Shaping a minibinder for a ferritin-like protein

The surface our binder covers consists of two helical stretches and their neighboring loops, with nonpolar side chains among scattered charges. It belongs to a ferritin-like domain-containing protein from Haladaptataceae. Nothing here is assayed: every structure and every effect on binding is a model's prediction.

Target sequence: MTENNRDDERPEESIEALTENLGGGSDSRRGFLKKGATASAAGLGLSAGAGNVAASGDGDETTTQAEGQDEVNPVAVLNYALVLERLEATFYTRGLEEFSEDEIESSDIAGNFGETVQSSLYDQLTTIRDHEQSHVDYLVKTIEKLGGDPVSADQVSFAFPLESPSGFIKTGQTLETTGVSAYDGAINLLKQDNLLTAAATVATVEGRHSAYLNGLTGKSPFPRAFDNAKPPAEILPLVAPFVEGDVKELLEIV

Starting binder: MKTEKEKFLEELKEFFANGAEDTGDLLEFVQDSPGSKLYKEDPEYFEKYLEIWRAEMKKRRER

The two are predicted to dock like this:
């Protein structure tokens, strides 16, 4: 007889309890997903320390002020992240429109794996797209909360070649690695604890996206013990080719 | 004699012509290149870099 009957339930119970503690109110899986999506878009980083962050974050002038520093405005850092997230969200949206589930799951890359990986590939890429959209929504809301003007979808235009289903997956792998480097390189520009926590939760999710796509493309899911942080000036050359117009005018911190 | 910047732009064009199958290959080639790190120091070089990239991206979108 094993002693261990309690561990099987704690992860889901913890998630639902967290949602209800954040004022989500719903006990259903459907209610959790709606509250979780809204909370993760607007408040996941804020919700991580909900009791403390809500009380201090709303009255905390450090989220918008010169203590955020004489060198970099936090709105500018968040808009930099927002443009990158809009790029990723658009990339996945267009790739999943350009290539059908069958085309993706029968691609040359998918053909390297057994049925379990192949049959889930489209759904996993769809989940990643939904994560990128949630990051967009969270950043828009956070920038507005700070009194800033978020870069809107119609202020930026992206273009991607989308050459083949395997090319789509390979480009995704590189963009996710770039996104990890971008968050790691920008997080030290955020001087407020609630913004640091939010960035960390997004960066770890981006790390999981990168690990998944690395595995698909023949790379180690765990390439290093520490990811390579890159400052915005090193990220810009990697993403600017996909941005139509002058991306420098959109991004104050580059 | 060519500068490091001019050599990189030529390498980029050559990689576009011969080495890259898709956009992921292009990004991986650039990711750790010294050329990608010169933006702040040389905006005119960055514009040439970007022109080369955007011409290639447009070509690939149209095929």
């Amino acid at each position: 007889m094993t002693e261990n009957n309690r561990d099987d339930e704690r992860p889901e119970e913890s998630i639902e309890a967290l949602t209800e503690n954040l004022g989500g109110g719903s006990d259903s899986r459907r209610g959790f997903l709606k509250k979780g999506a809204t909370a993760s878009a607007a408040g996941l980083g804020l919700s991580a320390g909900a009791g403390n962050v809500a009380a201090s974050g709303d009255g905390d002038e450090t989220t918008t002020q010169a203590e955020g520093q004489d060198e970099v405005n936090p709105v500018a850092v968040l808009n930099y992240a927002l443009v990158l997230e809009r790029l990723e969200a658009t990339f996945y949206t267009r790739g999943l429109e350009e290539f059908s589930e069958d085309e993706i799951e029968s691609s040359d890359i998918a053909g390297n794996f057994g049925e379990t990986v192949q049959s889930s590939l489209y759904d996993q890429l769809t989940t990643i797209r939904d994560h990128e959209q949630s990051h967009v929504d969270y950043l828009v809301k956070t920038i507005e909360k700070l009194g800033g003007d978020p870069v809107s979808a119609d202020q930026v235009s992206f273009a991607f070649p989308l050459e083949s289903p395997s090319g789509f997956i390979k480009t995704g792998q590189t963009l996710e690695t770039t996104g990890v480097s971008a968050y790691d390189g920008a997080i030290n520009l955020l001087k407020q604890d609630n913004l640091l926590t939010a960035a960390a939760t997004v960066a770890t999710v981006e790390g999981r996206h990168s690990a998944y796509l690395n595995g698909l493309t023949g790379k180690s899911p765990f390439p290093r013990a520490f990811d390579n942080a890159k400052p915005p000036a090193e990220i810009l050359p990697l993403v600017a080719p996909f941005v139509e117009g002058d991306v420098k005018e959109l991004l104050e911190i580059v | 004699m060519k500068t490091e910047k001019e050599k990189f732009l030529e390498e980029l064009k050559e990689f576009f012509a011969n080495g890259a199958e898709d956009t992921g290959d292009l990004l991986e080639f650039v990711q750790d290149s010294p050329g990608s790190k010169l933006y702040k120091e040389d905006p005119e070089y960055f514009e040439k870099y970007l022109e080369i990239w955007r011409a290639e991206m447009k070509k690939r979108r149209e095929r």

The binder has 63 residues and four helices. Each step mutates the best design so far, the incumbent, and is compared with it. Mutated positions are always the binder's, and their contact partners are the target's.

1. Consider T23N+R54S. Relative to the incumbent, predicted affinity is sharply lowered. T23, in helix 2, lies against P161, T171 and F242 and hydrogen-bonds to E163. R54, in helix 4, hydrogen-bonds to the backbone of V243 and G245, a reach serine probably cannot match. The variant has no reliable pose, and we cannot divide the blame.

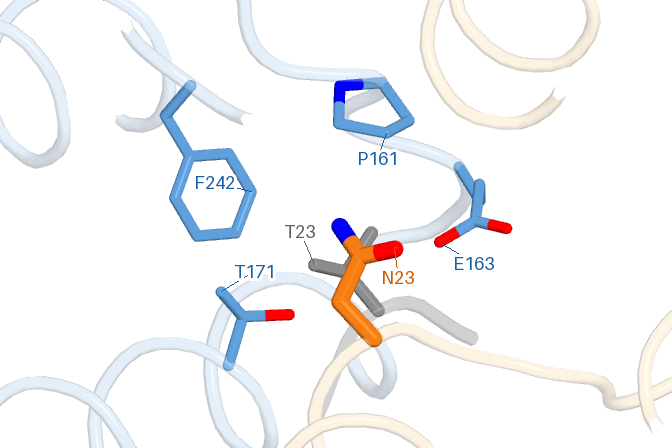
T23N near P161, E163, T171 and F242, overlaid on the incumbent's pose, with the old side chain gray, the new one orange and target residues blue. Only one of the repeated predictions is pictured each time, with dashes for its possible hydrogen bonds; the text counts only contacts that most of the models share.

2. As for T23N+R61K, the binder is expected to bind worse. R61, in helix 4, rests along A159, F160 and P161; lysine keeps its charge but lacks its flat guanidinium group. The placement is again uncertain. Two losses sharing T23N cast suspicion on asparagine without isolating it.

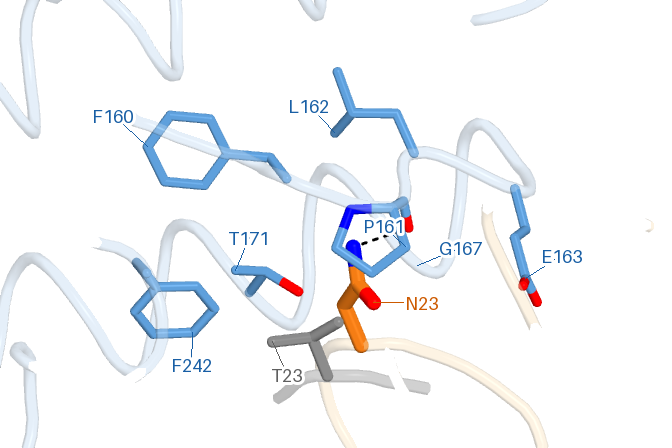
T23N among target residues including P161, E163, T171 and F242.

3. Variant F46V+E47W gives a large predicted affinity loss. In helix 4, F46 covers L236 and P237 while E47 forms a salt bridge with K248. Valine offers less nonpolar surface, and tryptophan replaces a charge with bulk. Either could matter, and no dependable pose emerges to separate them.

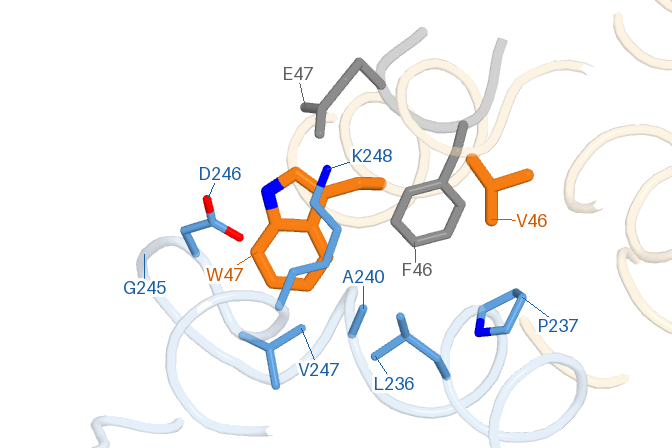
F46V+E47W overlaid on the incumbent's pose, near L236, P237 and K248.

4. For Q31D+Y49N, the model expects binding to fall. Q31, in helix 2, only grazes T174, T177, T178, K230 and L238. Y49, in helix 4, leans on P237 and hydrogen-bonds to its backbone. Both replacements are shorter and may not reach these partners, though the complex is too uncertain to tell.

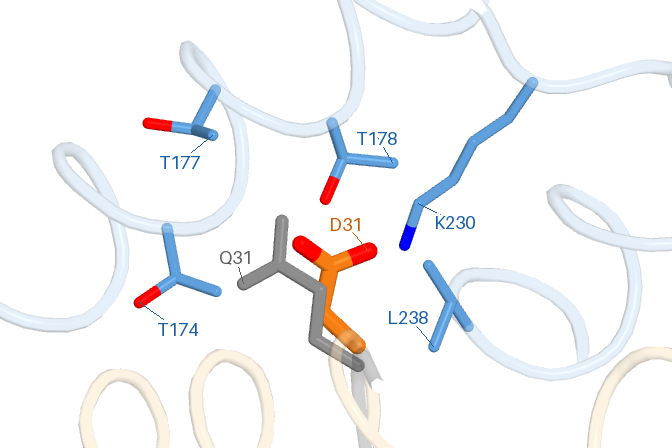
Q31D overlaid on the incumbent's pose, beside T174, T177, T178, K230 and L238.

5. The binder bearing E21R+E47I is predicted to stick less well than the incumbent. Loop residue E21 scarcely meets E163, while isoleucine at 47 cannot pair with K248. Together the mutations make the binder more positive, but without a trustworthy pose the cause stays open.

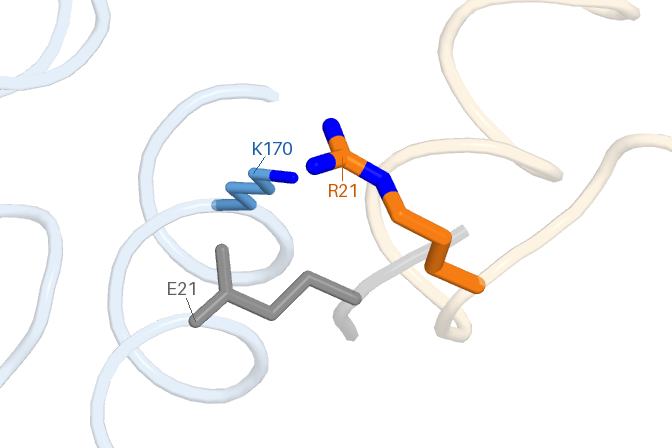
E21R with the target's K170.

6. Consider T23W+R54L. Predicted affinity drops steeply, and the model cannot place the binder with confidence. Tryptophan may be too large for threonine's space beside P161, T171 and F242, and leucine's side chain cannot make arginine's hydrogen bonds. As in step 1, the two effects are entangled.

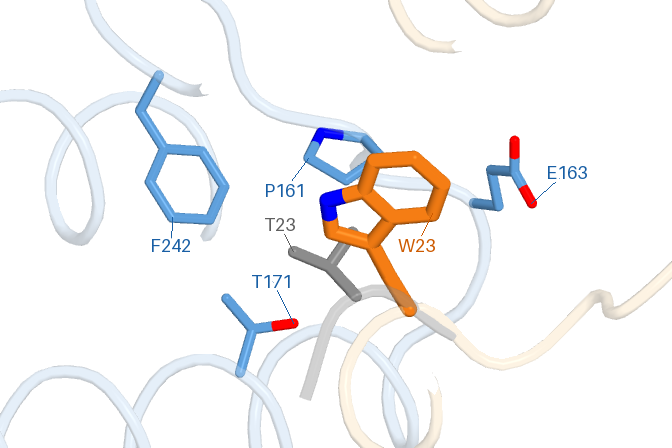
T23W with P161, E163, T171 and F242.

7. As for Y49H, the binder ends up binding worse in the model, with no settled pose. This time the mutation stands alone. Histidine is aromatic and can donate a hydrogen bond, so we infer that tyrosine's length and broader ring matter against P237.

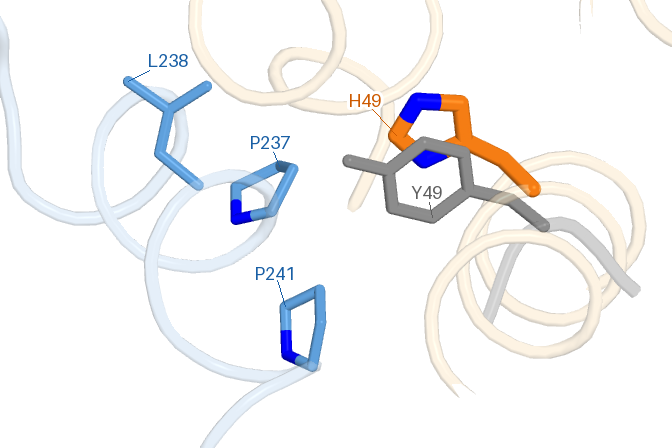
Y49H overlaid on the incumbent's pose, near P237, L238 and P241.

8. Variant E21R gives roughly the same predicted affinity, and the incumbent stays. Arginine sits near the like-charged K170, and the bridge from E47 to K248 disappears, at little apparent cost. This points to E47I, alone or in combination, in step 5, though a broken bridge seems insufficient to explain that loss.

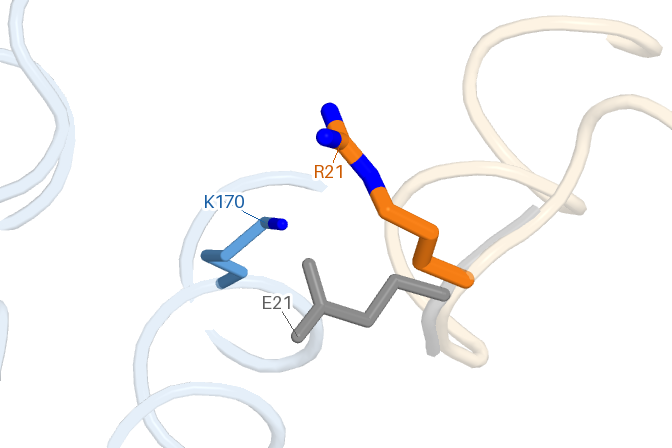
E21R beside the target's K170.

9. For T23A, the model expects binding to rise, and this becomes the incumbent. Alanine retains the contact with P161 but gives up threonine's others. R60 also leaves P161, and E47 loses its bridge. The contacts do not explain the gain; perhaps a small, helix-favoring residue fits best here, consistent with the losses involving asparagine and tryptophan.

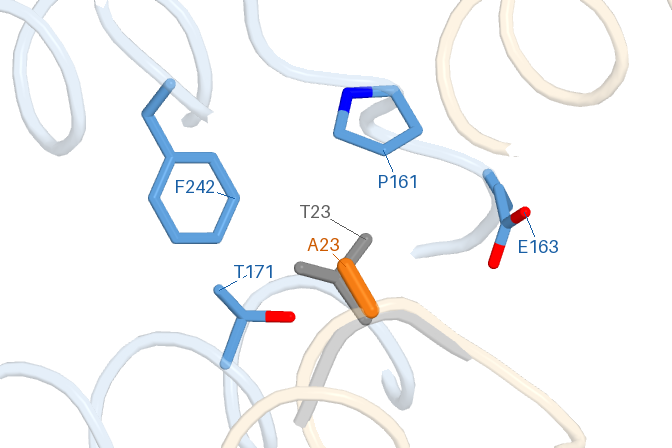
T23A with P161, E163, T171 and F242.

10. The binder bearing W53F is predicted to stick better, and we keep the mutation. Both rings lie against P241 from helix 4. With phenylalanine, R54 also meets P241 and R60 returns to P161, suggesting that the smaller ring lets the helix settle closer.

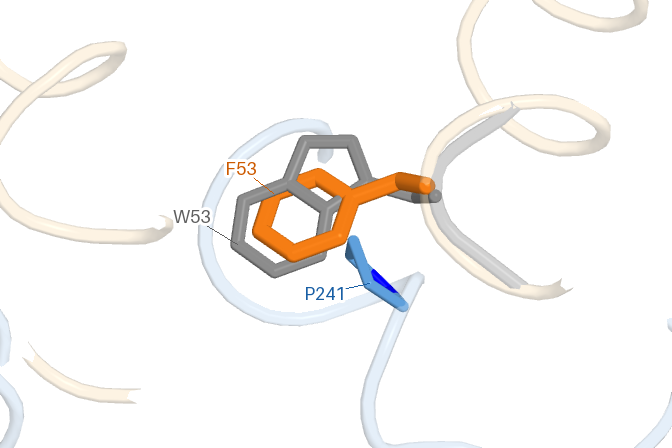
W53F at P241, with the earlier binder overlaid on the new pose.

11. Consider K40L. Predicted affinity is essentially unchanged, so lysine stays. Either side chain touches A233 from helix 3. That contact presumably needs only a few nonpolar carbons, which both supply.

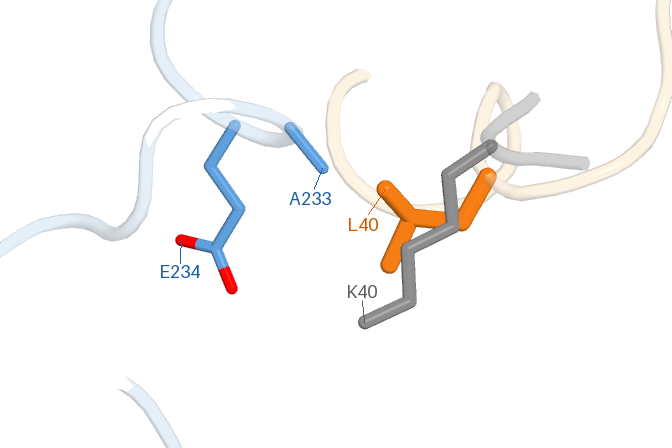
K40L beside A233 and E234.

12. As for G19N+M57L, the binder is expected to bind better, and both mutations are carried forward. Position 19, in helix 1, has no lasting target contact before or after. In helix 4, leucine keeps methionine's contacts with P161 and F242 and adds P241. A branched side chain plausibly suits this cluster of rings, but an indirect contribution from G19N remains possible.

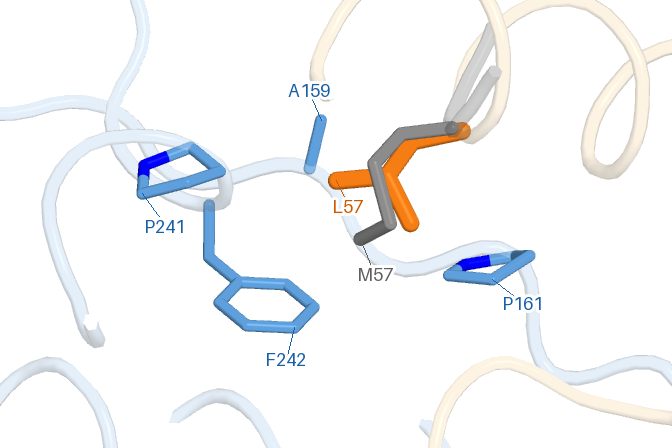
M57L with A159, P161, P241 and F242.

13. Variant V30W gives a large predicted affinity loss. V30, in helix 2, rests on L238. Tryptophan adds contact with P241 and a hydrogen bond to the backbone of P237, but the binder shifts. L27 moves from T174 toward P161 and T171, G24 loses its hydrogen bond to T171, and E21 loses a bridge to K170. The bulky ring apparently buys local contacts at the expense of overall fit.

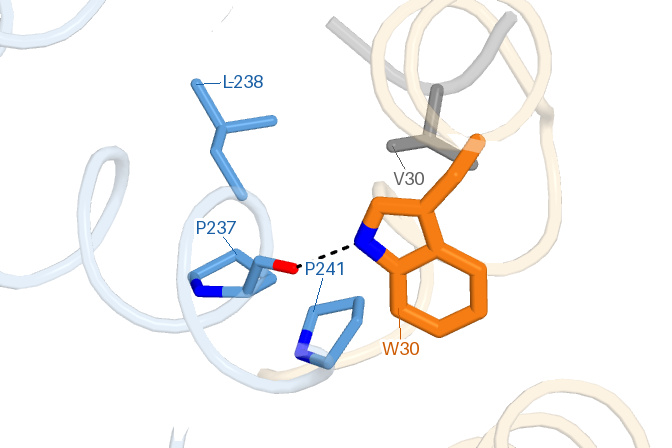
V30W with P237, L238 and P241.

14. For D22N+S36A, the model expects binding to rise, giving a new incumbent. Loop residue 22 stays against G167 and K170 but loses its salt bridge. K170 now pairs with E28 in place of E21, D22 and D25. In helix 3, alanine settles on P237, which serine only brushed, and elsewhere F53 gains F242. A methyl group should suit proline's nonpolar ring, although neither mutation is tested alone.

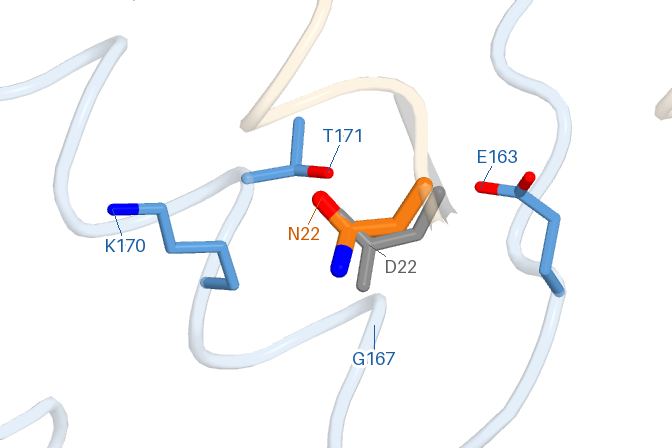
D22N with E163, G167, K170 and T171.

15. The binder bearing R54M is predicted to stick far less well. Methionine preserves the packing on P241 but loses arginine's hydrogen bonds to the backbone of A240, V243 and G245, and L27 slips off F242. We infer that the guanidinium group anchors helix 4 to backbone carbonyls, which also fits the large losses involving serine and leucine here.

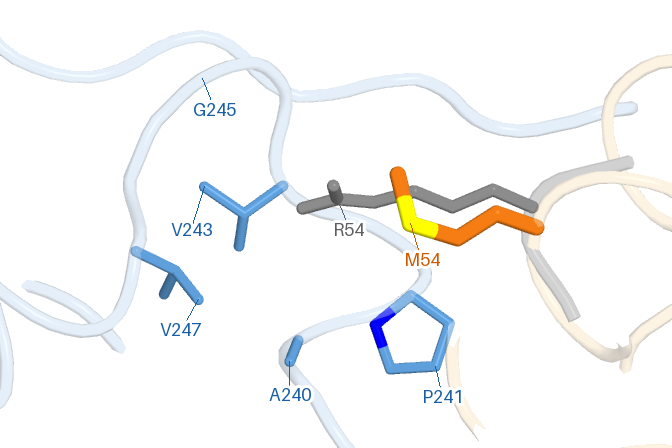
R54M with A240, P241, V243 and G245.

16. Consider Q31I+G35E. Predicted affinity is greatly lowered. In the incumbent, Q31 now hydrogen-bonds to T174, T178 and K230. Isoleucine touches T178, K230 and L238 but makes none of those bonds. Position 35, in helix 3, has no steady partner as either residue. The binder shifts, bringing its F8 and F15 onto the target's L33, while Y49 loses its bond to P237. Lost polar contacts or lost glycine flexibility could be responsible.

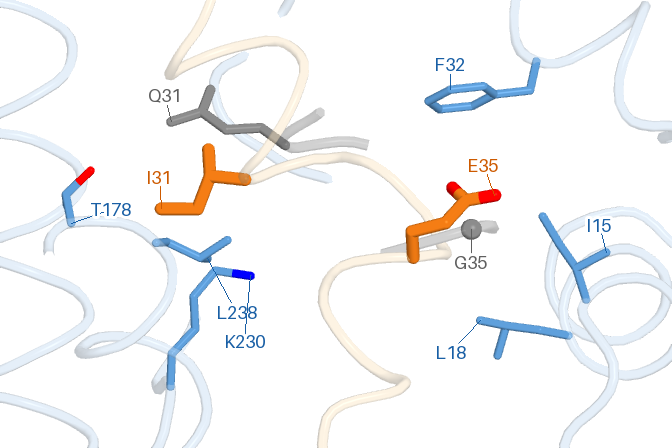
Q31I+G35E with target residues including T178, K230 and L238, the earlier binder overlaid on the new pose.

17. As for D25E+Y49M, the binder ends up binding far worse in the model, without a credible pose. D25, in helix 2, is only marginally in touch with K170, and glutamate keeps its charge. Methionine removes both the ring and the hydroxyl that Y49 offers P237. Step 7 makes this the likelier culprit, though D25E may contribute.

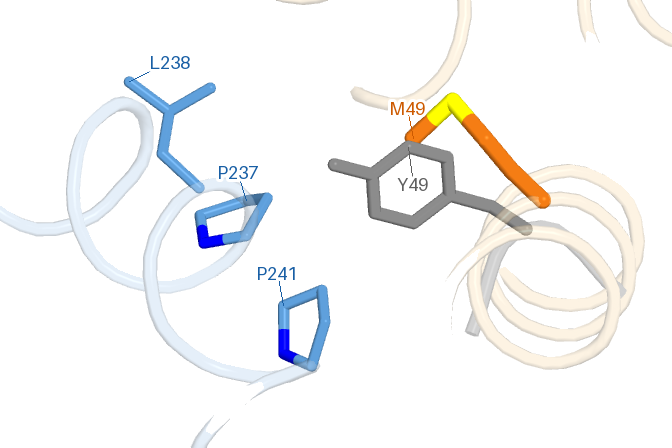
Y49M with P237, L238 and P241.

The best design is the incumbent from step 14, carrying G19N+D22N+T23A+S36A+W53F+M57L. It is predicted to bind far better than the start, with a confidently modelled interface.

Final binder: MKTEKEKFLEELKEFFANNAENAGDLLEFVQDSPGAKLYKEDPEYFEKYLEIFRAELKKRRER

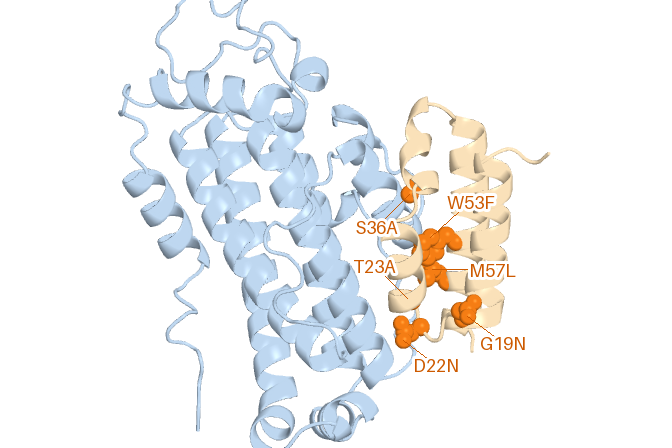
The final complex, with the target pale blue, the binder pale orange and the side chains that differ from the start as orange spheres.

What does this target want? The predictions favor closely fitted nonpolar side chains over its P161, P237, L238, P241 and F242. The binder supplies small ones at A23, V30 and A36, leucines at 27, 50 and 57, and phenylalanines at 46 and 53. Polar anchors complete the fit: arginine at 54 for the backbone of A240, V243 and G245, tyrosine at 49 for P237, and probably glutamine at 31 for T174 and T178.

Salt bridges from the binder's E28, D32 and R60 reach the target's K170, K219, K230 and E163, while binder positions 21 and 40 tolerate the changes tried. The predictions argue against tryptophan at 30 or 53, probably against larger residues at 23, and most consistently against giving up Y49 or R54.